# Fitting an antibody to a bacterial UPF0175 family protein

The target, a bacterial protein of the UPF0175 family, presents a largely helical site where aromatic and aliphatic side chains lie among charged and polar ones. An antibody Fv must cover the oily surfaces without crowding them or leaving polar groups buried and unpaired. All structures and binding effects described here are computed rather than measured.

Target sequence: MMKTANISYKIPNYLLTTLNLDREEFSKQSRLFTAIQLFKEHKLSSGQAANIAGIDKYTFWMELGKHGIPLINYEPSELMDELKQFKK

Starting heavy and light variable domains: VH: QVQLQQSGAELAKPGASVNLSCKASGYTFIDYFMHWVKQRPGQGLEWIGYILPGPGHTSYNQQFKDKATLTADKSSSTAYMQLSRLTYEDSSVYYCARIAVLDAPIPPAMDVWGTGTTVTVSS VL: DVLMTQIPLSLPVSLGDQASISCRSSQNLLTLFGVNLLEWYLQKPGQSPKLLIYKASNRFSGVPDRFSGSGSGTDFTLKISRVEAEDLGVYYCFQDKHTPATFGSGTKLEIK

Predicted complex (target, then binder):
Amino acid sequence: MMKTANISYKIPNYLLTTLNLDREEFSKQSRLFTAIQLFKEHKLSSGQAANIAGIDKYTFWMELGKHGIPLINYEPSELMDELKQFKK
Amino acid sequence: QVQLQQSGAELAKPGASVNLSCKASGYTFIDYFMHWVKQRPGQGLEWIGYILPGPGHTSYNQQFKDKATLTADKSSSTAYMQLSRLTYEDSSVYYCARIAVLDAPIPPAMDVWGTGTTVTVSS
Amino acid sequence: DVLMTQIPLSLPVSLGDQASISCRSSQNLLTLFGVNLLEWYLQKPGQSPKLLIYKASNRFSGVPDRFSGSGSGTDFTLKISRVEAEDLGVYYCFQDKHTPATFGSGTKLEIK
Repeated sequence: MMKTANISYKIPNYLLTTLNLDREEFSKQSRLFTAIQLFKEHKLSSGQAANIAGIDKYTFWMELGKHGIPLINYEPSELMDELKQFKK
Repeated sequence: QVQLQQSGAELAKPGASVNLSCKASGYTFIDYFMHWVKQRPGQGLEWIGYILPGPGHTSYNQQFKDKATLTADKSSSTAYMQLSRLTYEDSSVYYCARIAVLDAPIPPAMDVWGTGTTVTVSS
Repeated sequence: DVLMTQIPLSLPVSLGDQASISCRSSQNLLTLFGVNLLEWYLQKPGQSPKLLIYKASNRFSGVPDRFSGSGSGTDFTLKISRVEAEDLGVYYCFQDKHTPATFGSGTKLEIK
């Protein structure tokens, strides 16, 4: 069974207003930002990065696309293995 | 030349189901999400959902979750949408459109749309 | 759901005029990555929609430079510097930052 850690921190409320975000949206965007950066830096696979973002792997692939980050350039071996499974 | 060729017009009765197809050619089918969009006259465009054809992963607009079922057949490079329990409100033109995941030079937007399929629900 | 409001709903023009179409989003489309997840599509009569602009301001390949997109956050504008006959049709803005992705109500560009 996988252990989990709860990560929390405080920020000044006025910064949410400055960014035009409520707490929930800030949390979603900051998790996504962290996940994408760790993926781009080759620290995590797309599946591991998706766990940081709190979304499933294929939804994370969609998010990468929205930000112009080509999956093949950062995770070609995992992608190739998955594609081979679909081709049989 | 990239193309998305959609199946022909459908005439159906209320309560029935129809299966719409979207055949892809000119590109690697599993490298793209396939999105589906509804257009009623005078109502504009509504996003239905998408499928990633390789793993079969889907995401739906909640309004369509019990209406539409998205599938894909990799061997024929064809995406499908089944519309169930048809009502008069389902009478529309339905489009498929692709968004790239795996090829960086292509913009992350619906760059190629299908030809559209008109569904008419009448008694 | 994110509401995308387009103004005007109908825009009659003469050929050669400048045209300006507004799109307002009920929620912020600017990500912390500095990307506005806003697109513009044109649907000509009897045709499928076609991509014009992505990420608010990037022209898609083959789109003439008389088309320009601008704006950020909740307010976006599409401008056509000199309208040509081929530009007539219905313009839609589209967001996919928030699920479900949503389209604007449409702006019909037509000849006076």

Numbering runs sequentially along each chain. Each trial makes a substitution in the incumbent, the best design so far.

## Trial 1: heavy P108V

The binder is altered by heavy P108V, and its predicted grip stays about as it was. In CDR-H3, valine meets target G65 and K66 just as proline does, suggesting that either small nonpolar residue serves. Proline stays.

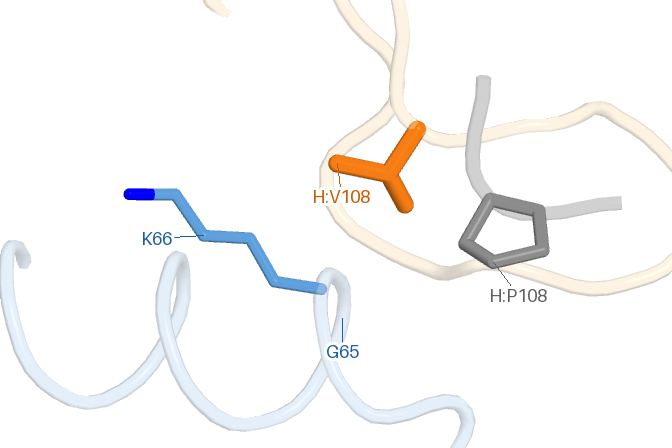
Heavy P108V beside target G65 and K66, with the old side chain gray, the new one orange and target residues blue. Dashes in these pictures mark polar contacts in a single prediction; the discussion ignores those that don't recur across predictions.

## Trial 2: light L32F

For light L32F, the predicted outcome is a gain of affinity. This CDR-L1 leucine touches target L19, L21, F26 and Q29. Phenylalanine gives up L19, keeps the others and reaches target S30 and F33. Its broad ring probably covers this partly aromatic patch more fully. The variant becomes the incumbent.

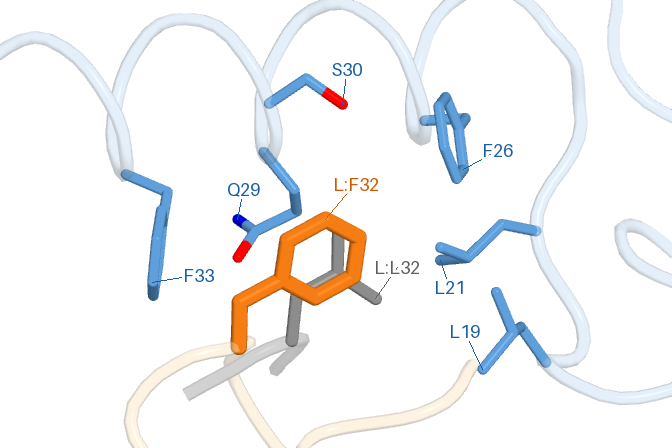
Light L32F with target L19, L21, F26, Q29, S30 and F33.

## Trial 3: light V35H

Light V35H leaves computed binding level with the incumbent. Both side chains rest against target H67, so the polar ring finds no new partner for this CDR-L1 position. Valine is retained.

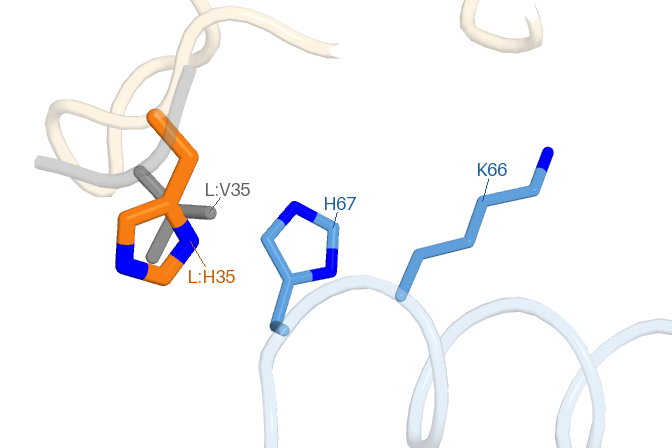
Light V35H near target K66 and H67.

## Trial 4: light F33W

Set against the incumbent, the light F33W variant is predicted to bind less well. The CDR-L1 phenylalanine contacts target F33, I36, H67 and I69. Tryptophan trades I69 for target L32, while light V35 loses its contact with H67. The larger ring may crowd the neighborhood, and it is not kept.

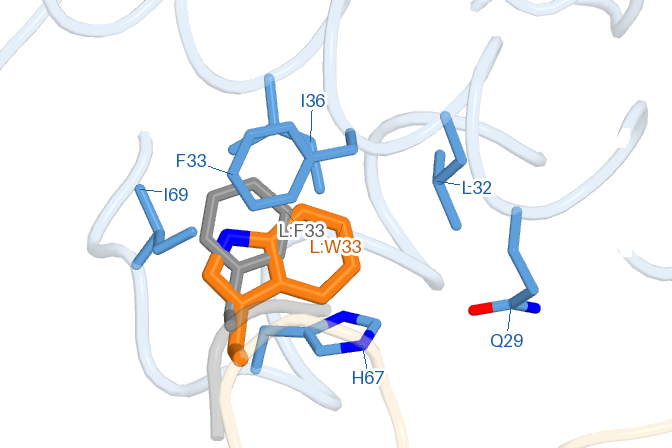
Light F33W among target Q29, L32, F33, I36, H67 and I69.

## Trial 5: light V35P

Light V35P loosens the modelled grip. Proline only grazes target H67, and light H98 loses a hydrogen bond to target E25. Since valine and histidine both serve here, proline's constrained backbone may be distorting the loop. The incumbent stands.

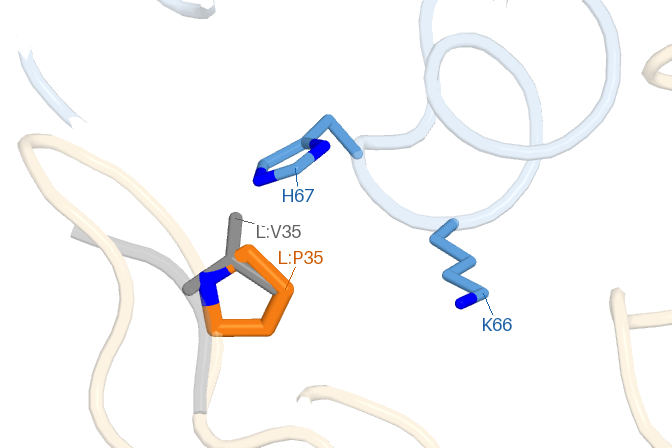
Light V35P near target K66 and H67.

## Trial 6: light F33V

The prediction for light F33V is little change in affinity. Valine retains target F33 but loses I36, H67 and I69. Contacts shift elsewhere too: light T31 and V35 leave H67, while heavy F33 and L52 pick up target W61. Such gains may offset the losses, and an aromatic ring appears dispensable here. Phenylalanine remains.

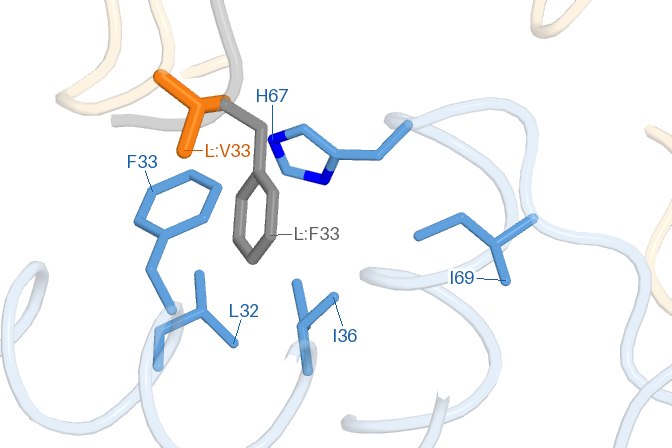
Light F33V with target L32, F33, I36, H67 and I69.

## Trial 7: light F32H

With light F32H, predicted binding falls far below the incumbent. Phenylalanine spans target L21, F26, Q29, S30 and F33, but the histidine variant cannot be placed on the target with confidence, so its contacts are unknown. A smaller, polar ring plausibly suits this patch poorly. It is discarded.

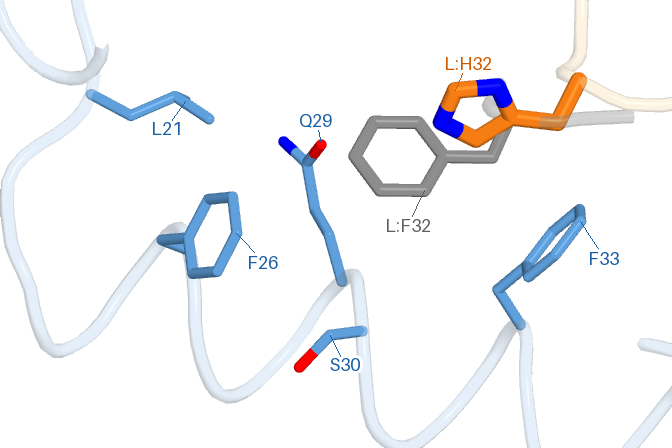
Light F32H with target L21, F26, Q29, S30 and F33.

## Trial 8: light F32T

The light F32T variant is also computed to be far inferior and is dropped. Again, no reliable bound structure emerges. Threonine is short and polar, and the series at this position suggests a need for nonpolar bulk, which leucine supplies and phenylalanine supplies better.

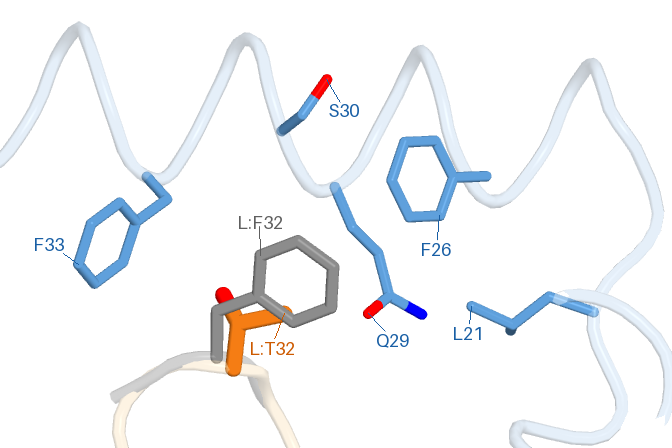
Light F32T with target L21, F26, Q29, S30 and F33.

## Trial 9: light T31G

Light T31G weakens the predicted hold. Threonine lies against target H67, which glycine scarcely reaches. Neighboring light F32 leaves target L21 and F26 for L32, I36 and a backbone hydrogen bond to H67, and light N28 loses its hydrogen bond to the target L19 backbone. Threonine, which is kept, may help hold CDR-L1 in register.

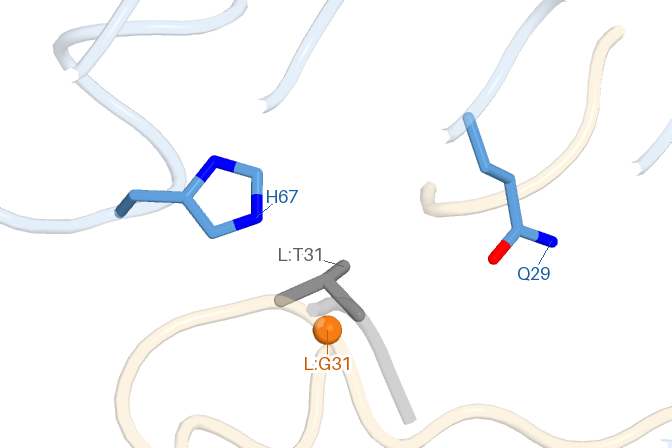
Light T31G near target Q29 and H67.

## Trial 10: heavy V101F

Heavy V101F brings a gain in predicted affinity. This CDR-H3 position contacts target W61 before and after, and heavy L52 now joins it there. Phenylalanine likely offers the tryptophan more nonpolar surface than valine can. The variant becomes the incumbent.

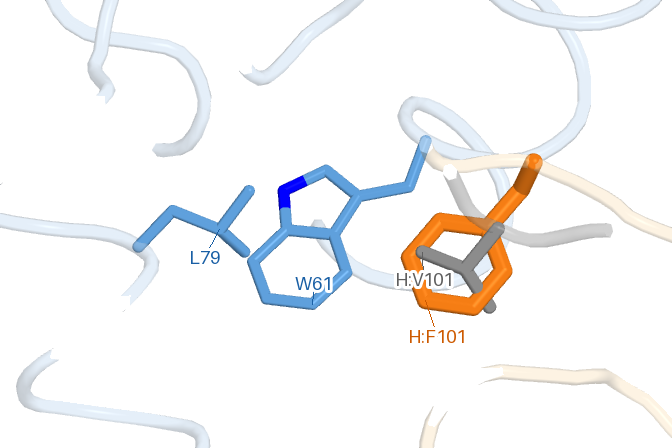
Heavy V101F with target W61 and L79.

## Trial 11: heavy P55I

Heavy P55I leaves modelled binding about level. In CDR-H2, isoleucine keeps proline's contacts with target Y58 and F86 and adds W61, but heavy H57 loses its hydrogen bond to target T59. The two effects may cancel, and proline stays.

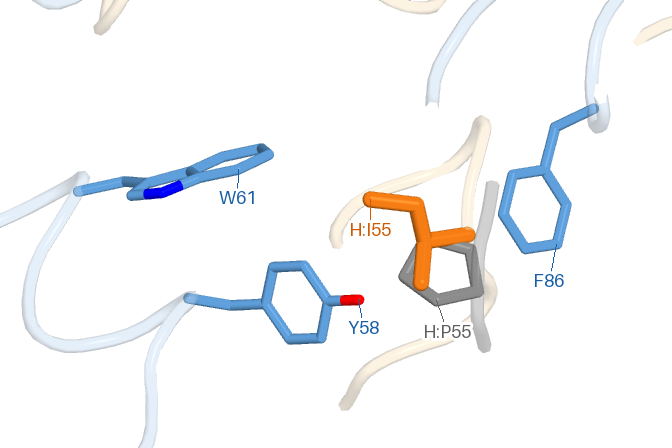
Heavy P55I with target Y58, W61 and F86.

## Trial 12: light F33L

The light F33L variant is predicted to bind better than the incumbent, and replaces it. Both side chains touch target F33, I36 and H67, so the contacts alone do not explain the gain. With tryptophan worse and valine level in the earlier background, one reading is that leucine balances reach against crowding.

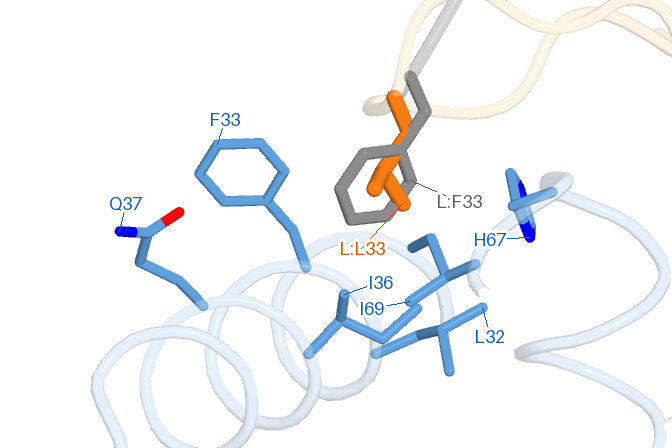
Light F33L among target L32, F33, I36, Q37, H67 and I69.

## Trial 13: heavy F33A

After heavy F33A, the computed grip is much the same. The CDR-H1 ring lies against target W61 and M62, whereas alanine just brushes M62. Heavy L52, H57 and I99 also lose contacts, but heavy F101 gains M62 and heavy L102 gains W61, so CDR-H3 may compensate. The substitution is not adopted.

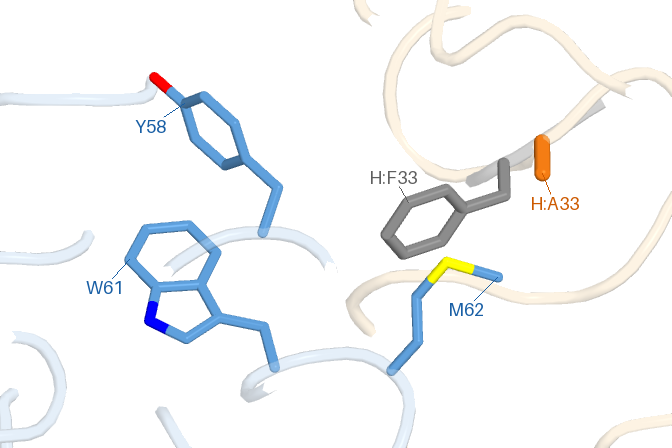
Heavy F33A with target Y58, W61 and M62.

## Trial 14: heavy D31Y

For heavy D31Y, the expected affinity is essentially unchanged. Tyrosine in CDR-H1 settles against target L83, which aspartate hardly reaches. Extra contact evidently need not bring extra affinity, and aspartate stays.

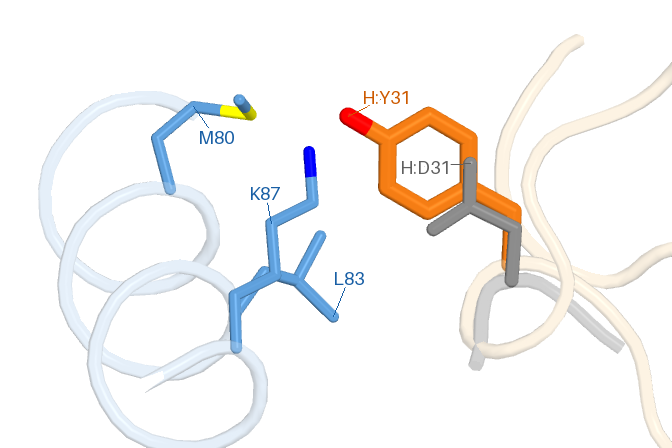
Heavy D31Y near target M80, L83 and K87.

## Trial 15: light K97L

Light K97L lowers predicted binding. The CDR-L3 lysine forms a salt bridge with target E25 and touches Q29. Leucine loses both, and heavy I106 leaves target P70. New hydrogen bonds appear, a backbone one between light L97 and target K28 and another from light H98 to E25, but they apparently cannot replace the charge pair. Lysine is retained.

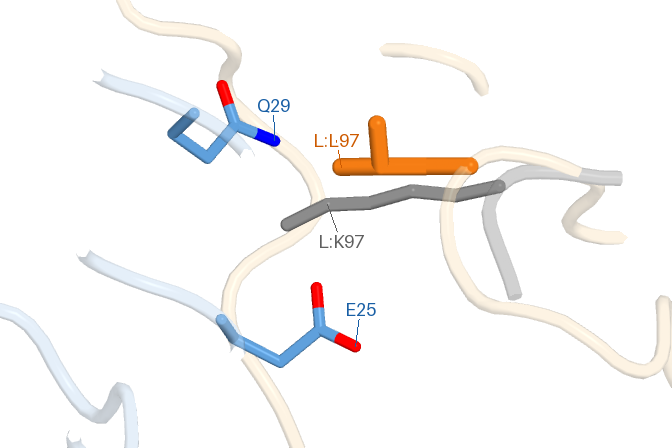
Light K97L with target E25 and Q29.

## The resulting design

The best design carries light L32F, heavy V101F and light F33L. It is predicted to bind far better than the start, with a confidently modelled interface.

Final sequences: VH: QVQLQQSGAELAKPGASVNLSCKASGYTFIDYFMHWVKQRPGQGLEWIGYILPGPGHTSYNQQFKDKATLTADKSSSTAYMQLSRLTYEDSSVYYCARIAFLDAPIPPAMDVWGTGTTVTVSS VL: DVLMTQIPLSLPVSLGDQASISCRSSQNLLTFLGVNLLEWYLQKPGQSPKLLIYKASNRFSGVPDRFSGSGSGTDFTLKISRVEAEDLGVYYCFQDKHTPATFGSGTKLEIK

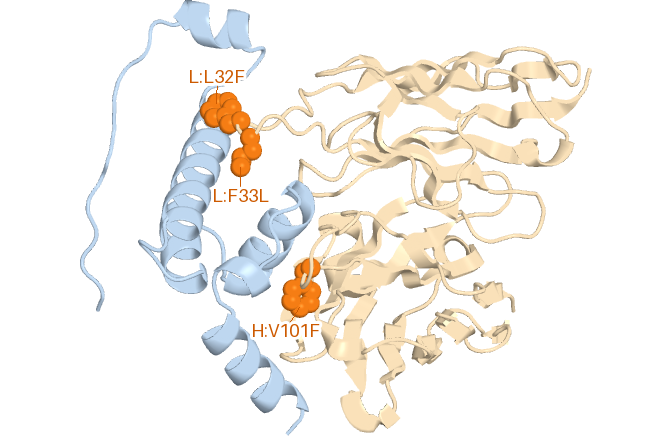
The final complex, with the target pale blue, the binder pale orange and side chains that differ from the start as orange spheres.

## What this target wants

The predictions favor well-sized nonpolar side chains at three positions: phenylalanine at light 32 against target L21, F26 and F33, leucine at light 33 against target F33, I36 and H67, and phenylalanine at heavy 101 against target W61 and L71. They also favor keeping light T31 beside target H67 and a positive charge at light 97 opposite target E25. Heavy L102 against target L79 and L83, and light D96 paired with target K66, contribute to the modelled interface but are untested.

Light 35 accepts valine or histidine, and the substitutions tried at heavy 31, 33, 55 and 108 make little predicted difference. The choices to avoid, by these calculations, are tryptophan at light 33, glycine at light 31, proline at light 35, leucine at light 97 and, above all, smaller polar residues at light 32.